User: A tyrosine near the start of the target chain sits at this binding site, among many acidic residues. The target is tRNA-specific adenosine deaminase from Selenomonadaceae, and the design is a 67-residue minibinder.

Target: MRPDYKYMAMALEEAELAMAQDEIPVGAVLVDSTGRVLSKGHNERESLHDATAHAEIQVIREAGKIMGDWHLTGCTLYVTLEPCPMCAGALIMAKISRVVYGLPDAKTGAVESIFNIPGHPALHQNIEVTAGIMEDECHEILMRFFKKRR

Starting binder: DIKKEILEIMKEELSNMSEEDAKTFEKFIARFASPDHDDEDAIAFFSYIMKRFGLEDAIEDFLKRLQ

In silico complex, binder last:
């Protein structure tokens, strides 16, 4: 059994760091096939002034640097919120084997909610998808963030 | 059973919480209690939730008992 709660809890800790910096609290962790954490990160869109600075992009870039290789085959990405179209495309480009997310995103979710980019037959990718890991916790941190802004 | 001991600790802390915190905390307990978890997942869940609510001392006490 894969310790999906362990790695999602780590992603949630990254999301807490984002919240402390007034960023939308989305966190991510990238894990290799041996269970080693390659990278951790969170949303930094506001602090970096970069519309693409999503948690998923941050960890994919960092893991590539650490590995010395853009191929992240066998890796699993854990993220607290369902990837958007940009990030779902990045999973494909990085050759990531599995994505685990906590909370579906009805507005921009591109794994199951709005689109199924990782599973599109024209892309010839079989990315394993697991949804709903620590879903209530991933929802609660976002609600804390948006409550502050109301 | 590590999961059972964790749930007992969490239920004890629940009785000492504010009404608002208790509602959220109880929801997390209920969601965790249903599926099977190995010990590593159970400890990770416990650690995140207790830290989220400022209950780090309970984590330390529990980990000492596991030694």
């Amino acid at each position: 059994m894969r310790p999906d709660y362990k790695y999602m809890a780590m992603a949630l800790e990254e999301a807490e760091l984002a919240m402390a910096q007034d960023e939308i609290p989305v966190g991510a962790v990238l894990v290799d096939s041996t269970g080693r954490v390659l990278s951790k990160g969170h949303n930094e869109r506001e602090s970096l002034h970069d519309a693409t600075a999503h948690a998923e992009i941050q960890v994919i870039r960092e893991a590539g640097k650490i590995m010395g290789d853009w191929h992240l085959t066998g890796c699993t990405l854990y993220v607290t919120l369902e990837p958007c179209p940009m990030c779902a495309g990045a999973l494909i480009m990085a050759k990531i084997s599995r994505v685990v997310y906590g909370l579906p995103d009805a507005k921009t979710g591109a794994v199951e909610s709005i689109f199924n980019i990782p599973g599109h037959p024209a892309l010839h990718q079989n990315i394993e998808v697991t949804a709903g890991i620590m879903e209530d916790e991933c929802h609660e941190i976002l609600m804390r963030f948006f409550k502050k802004r109301r | 059973d590590i999961k059972k001991e964790i749930l007992e600790i969490m239920k004890e802390e629940l009785s000492n919480m504010s009404e608002e915190d208790a509602k959220t905390f109880e929801k997390f307990i209920a969601r965790f209690a249903s599926p099977d978890h190995d010990d590593e997942d159970a400890i990770a869940f416990f650690s995140y939730i207790m830290k989220r609510f400022g209950l780090e001392d309970a984590i330390e006490d529990f980990l000492k008992r596991l030694q």

How do they meet?

Advisor: All structures and outcomes here are predictions, and real binding may differ. The tyrosine, target Y5, lies against the binder's helix 3 and the loop before it. Binder helix 2 runs along the target's acidic D136, E137 and E140. Each candidate is made from the template, meaning the best design so far.

User: Rank P to R at position 35 plus H to M at position 37 against the starting template. Which binds more strongly?

Advisor: The candidate is predicted to be far stronger, and becomes the template. In the binder loop, P35 only grazes target Y5, whereas arginine rests against it and forms a salt bridge with target E137. Methionine keeps histidine's contact with Y5, while binder Y48 and I49 lose their packing against E137. A positive charge plausibly suits this acidic surface, but neither mutation can be credited alone.

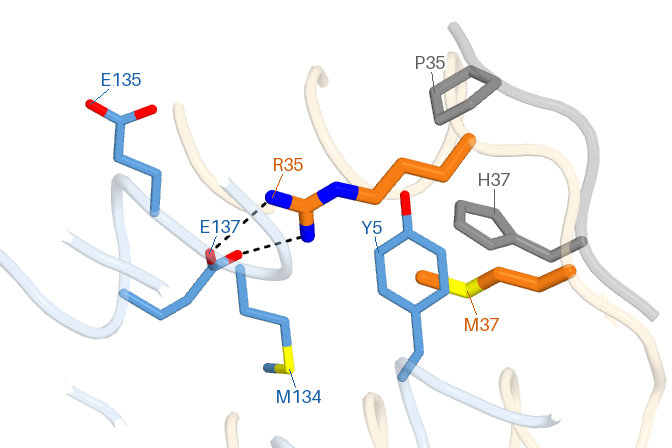
P to R at position 35 and H to M at position 37, with old side chains gray, new ones orange, and target Y5, M134, E135 and E137 blue. Each close-up shows one of several predicted models, with close polar atoms joined by dashes; the description keeps to bonds found in a majority of the models.

User: How's binding affected by F to G at position 28?

Advisor: Very negatively, in the prediction. On binder helix 2, F28 lies across target D136, E137 and E140. Glycine holds no lasting contact, and binder T24 and K27 lose their packing too. Binder R31 and Y48 pick up contacts with E137, apparently too little to replace the ring.

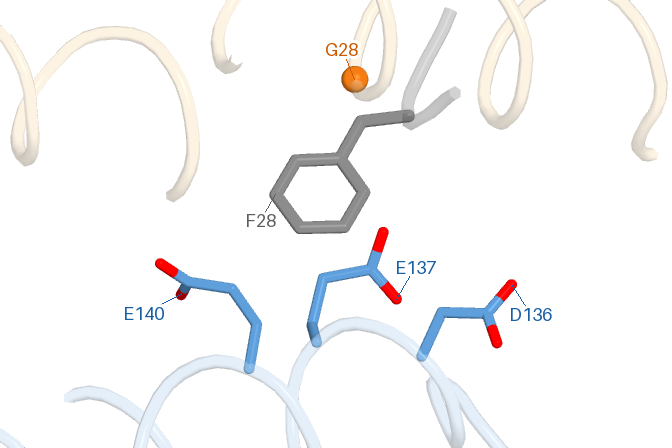
F to G at position 28, with target D136, E137 and E140.

User: In which direction does F to R at position 45 push binding?

Advisor: Sharply downward, as modelled. F45, on binder helix 3, sits against target M134 and E137. The candidate has no reliable placement, so its contacts are unknown. Burying a charge beside methionine may be costly even with a glutamate nearby.

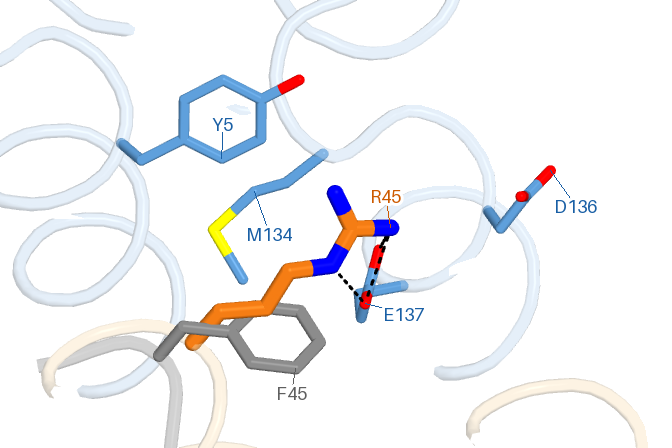
F to R at position 45, with target Y5, M134, D136 and E137.

User: Tighter or looser binding after D to L at position 38?

Advisor: Tighter, by prediction, so leucine joins the template. The binder loop's aspartate hardly reaches target M1, while leucine nestles against both M1 and P3. Those nonpolar side chains probably favor a nonpolar partner.

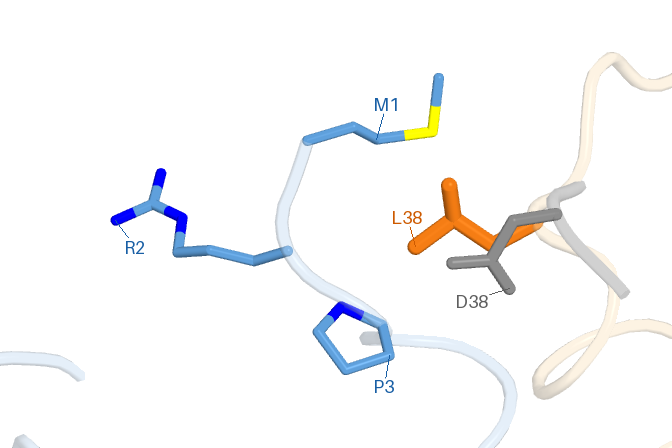
D to L at position 38, with target M1, R2 and P3.

User: Which binds more strongly, the template or a candidate with Y to N at position 48?

Advisor: The template, by a wide predicted margin. Y48 on binder helix 3 touches target L12 and E16 and hydrogen-bonds to E16. Asparagine is probably too short to do the same, though there is no dependable pose to check.

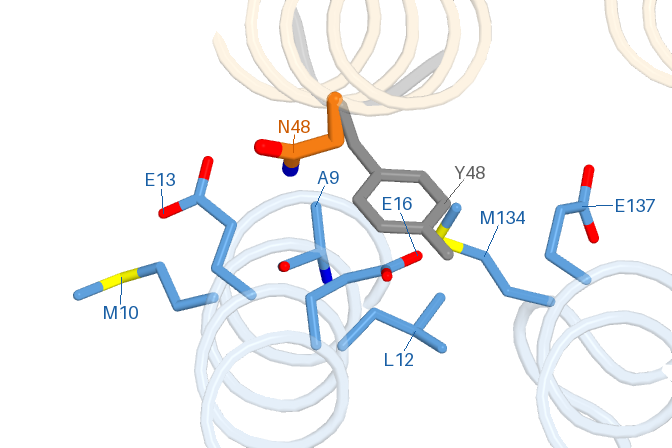
Y to N at position 48, laid onto the template's pose, with target L12, E13, E16 and E137.

User: How's binding affected by E to W at position 20?

Advisor: Negatively, according to the prediction. This binder helix 2 glutamate pairs with target K147 in the starting design, but has no consistent contact in the current template, and tryptophan makes none either. The contacts don't explain the decline.

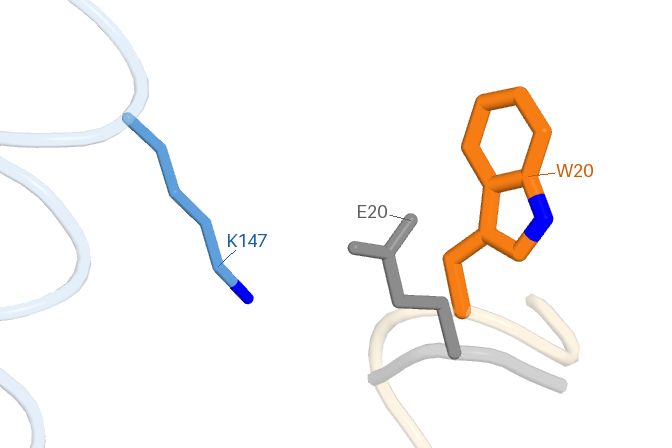
E to W at position 20, with target K147.

User: Which way does L to W at position 38 push binding?

Advisor: The predicted push is steeply downward. Leucine in the binder loop touches target M1 and P3, while tryptophan keeps only M1. Being hydrophobic seems insufficient here, as the broad ring may fit this spot poorly.

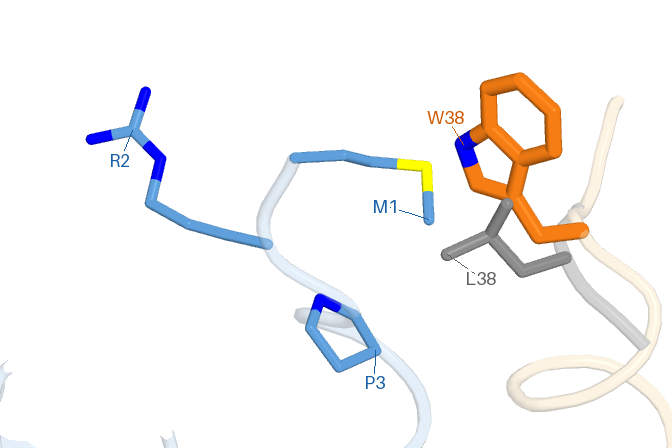
L to W at position 38, with target M1, R2 and P3.

User: Tighter or looser after M to F at position 37?

Advisor: Looser, as computed. Both side chains reach from the binder loop to target Y5, so the contacts alone give no reason. Flexible methionine may settle against the tyrosine more easily than a rigid ring does.

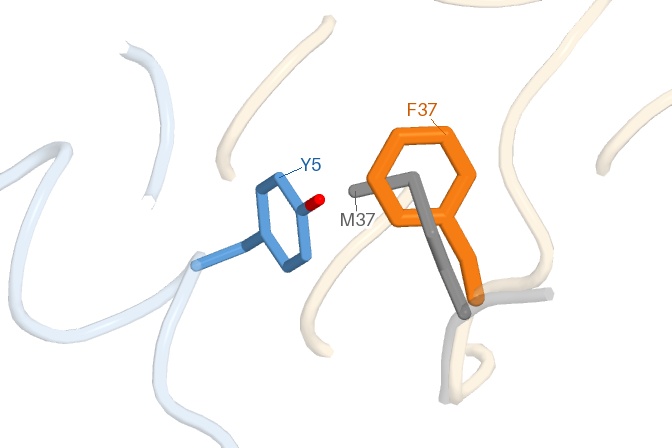
M to F at position 37, with target Y5.

User: Rank M to W at position 37 plus R to K at position 52 against the template.

Advisor: The template is expected to bind far more strongly. Tryptophan still meets target Y5. On binder helix 3, R52 forms a salt bridge with target E140 and leans on target R144; lysine loses both interactions yet stays near R144's like charge. Binder R31 gains salt bridges to target E137 and E140, binder Y48 shifts its packing from target E16 to E137, and binder T24 leaves E140. Either mutation, or both, could be responsible.

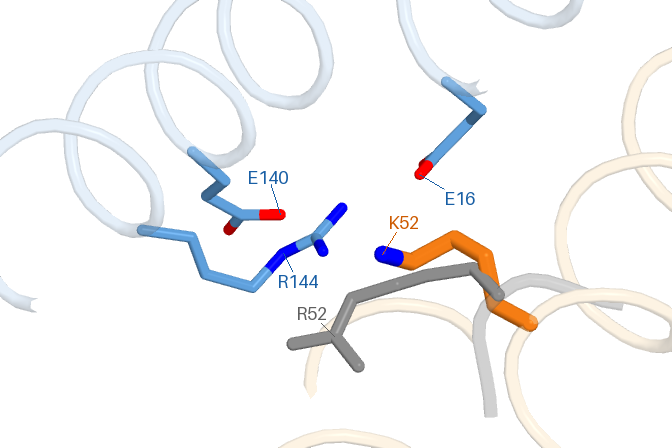
R to K at position 52, with target E16, E140 and R144.

User: How's binding affected by R to S at position 35 plus D to A at position 41?

Advisor: The predicted effect is strongly negative. Binder R35 rests on target Y5. D41, on binder helix 3, touches target P3 and Y5 and hydrogen-bonds to the backbone of Y5 and K6. An aspartate suits the exposed backbone NH groups at the start of a helix, and alanine's side chain cannot bond to them. Still, with paired mutations and no trustworthy pose, the cause stays open.

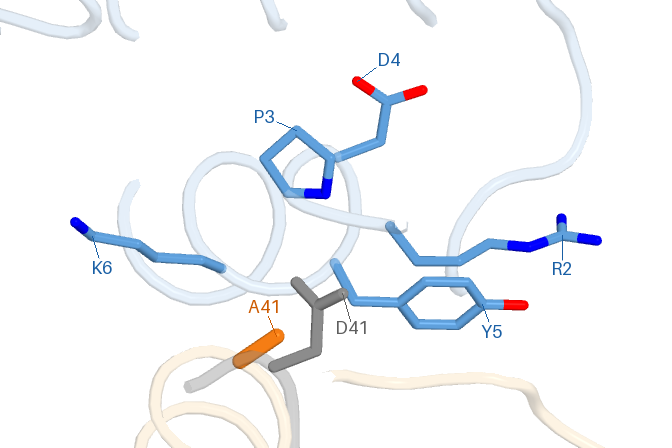
D to A at position 41, with target P3, Y5 and K6.

User: In which direction does I to K at position 49 push binding?

Advisor: Far downward, in the model. I49 on binder helix 3 only brushes target E137, while lysine presses against it and forms salt bridges with E137 and E140. Binder R31, F45 and Y48 also gain contacts, but binder F28 loses both glutamates and T24 loses E140. The new charge pairs may come at the cost of more valuable helix 2 packing.

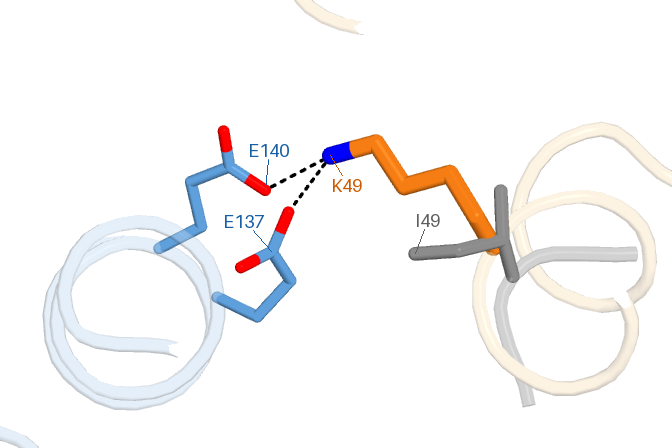
I to K at position 49, with target E137 and E140.

User: Tighter or looser after A to V at position 44?

Advisor: Much looser is the prediction. A44 on binder helix 3 sits against target K6, and the valine candidate cannot be placed with confidence. There may be room for little more than a methyl group.

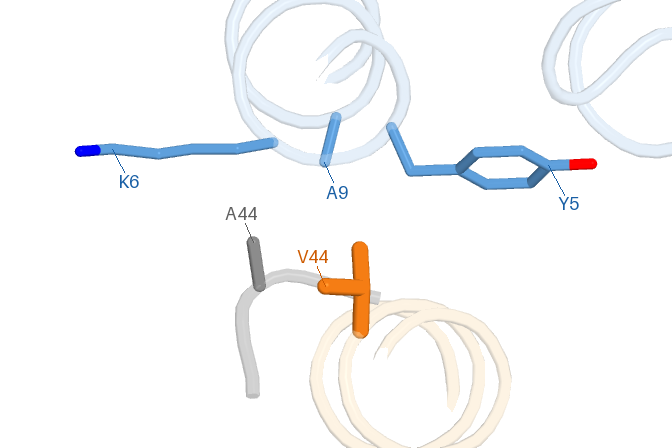
A to V at position 44, with target Y5, K6 and A9.

User: Rank M to V at position 37 against the template. Which is stronger?

Advisor: The template is predicted to be much stronger. Binder M37 lies against target Y5, and short, branched valine may not reach it as well from the loop. The candidate's pose is too uncertain to confirm that.

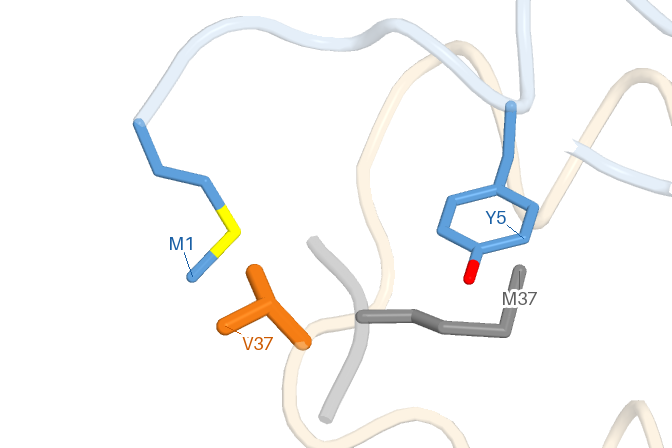
M to V at position 37, laid onto the template's pose, with target M1 and Y5.

User: How's binding affected by F to V at position 45?

Advisor: Very positively, as modelled, and this candidate becomes the template. Phenylalanine contacts target M134 and E137, whereas valine contacts target Y5 and M134, and binder Y48 gains packing against E137. A compact nonpolar side chain may let helix 3 seat better, which also fits the poor result with long, charged arginine.

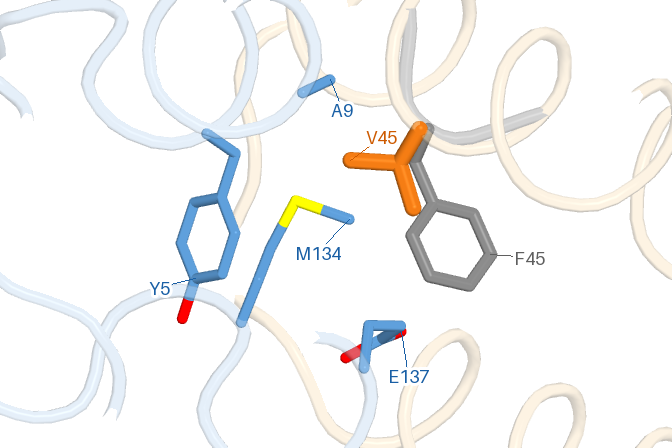
F to V at position 45, with target Y5, A9, M134 and E137.

User: On this template, which way does Y to N at position 48 push binding?

Advisor: Sharply downward again, by prediction. Asparagine touches target L12 and M134, but gives up tyrosine's packing against target E16 and E137 and its hydrogen bond to E16. Binder R52 trades packing on target R144 for contacts with E137, and binder T24 and R35 lose target E140 and M134, respectively. Tyrosine's reach seems to matter in both templates.

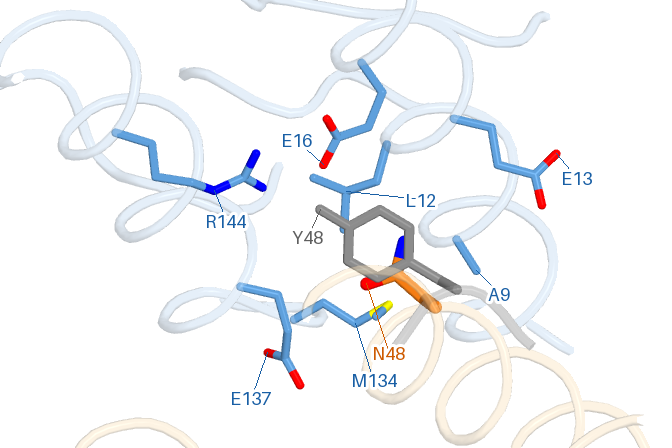
Y to N at position 48, with target L12, E16, M134 and E137.

User: Tighter or looser after R to T at position 35?

Advisor: Neither, really; predicted binding is about the same, and the template keeps arginine. Threonine in the binder loop still touches target Y5 but loses target M134 and the salt bridge to E137, while binder R31 stops packing against target D136. That suggests the E137 bridge is dispensable in this template.

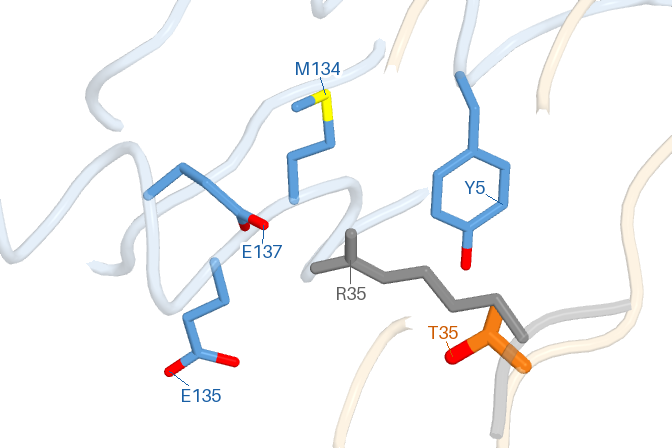
R to T at position 35, with target Y5, M134, E135 and E137.

User: Which design is best overall?

Advisor: The current template ranks highest: DIKKEILEIMKEELSNMSEEDAKTFEKFIARFASRDMLDEDAIAVFSYIMKRFGLEDAIEDFLKRLQ

It carries P to R at position 35, H to M at position 37, D to L at position 38 and F to V at position 45. It is predicted to bind far better than the start, with a confidently modelled interface.

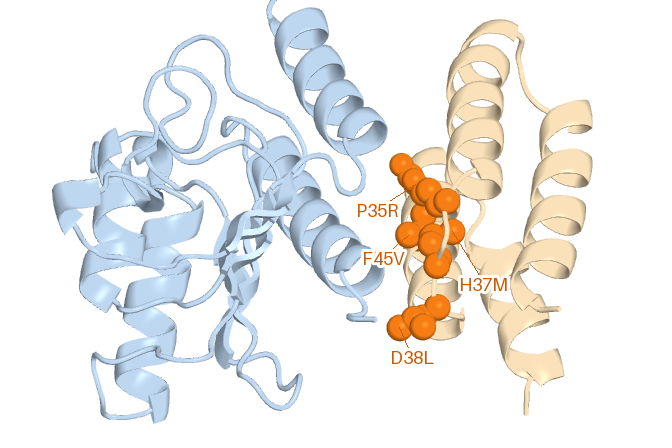
The whole final complex, with the target pale blue, the binder pale orange and side chains that differ from the start as orange spheres.

User: What does this target want from a binder?

Advisor: The predictions favor well-fitted nonpolar side chains around target Y5: methionine at binder position 37, leucine at 38 against target M1 and P3, and compact valine at 45 against Y5 and M134. Position 35 accepts arginine or threonine, both touching Y5.

They also favor keeping binder F28 across the target's acidic helix, binder Y48 reaching target E16, and a small alanine at 44. Binder D41's backbone hydrogen bonds and R52's salt bridge look worth preserving, though neither residue is changed alone.

They disfavor shrinking positions 28 or 48, aromatic rings or valine at 37, tryptophan at 20 or 38, valine at 44, and arginine at 45 or lysine at 49. Even on this acidic surface, preserving close packing appears to count for more than adding salt bridges.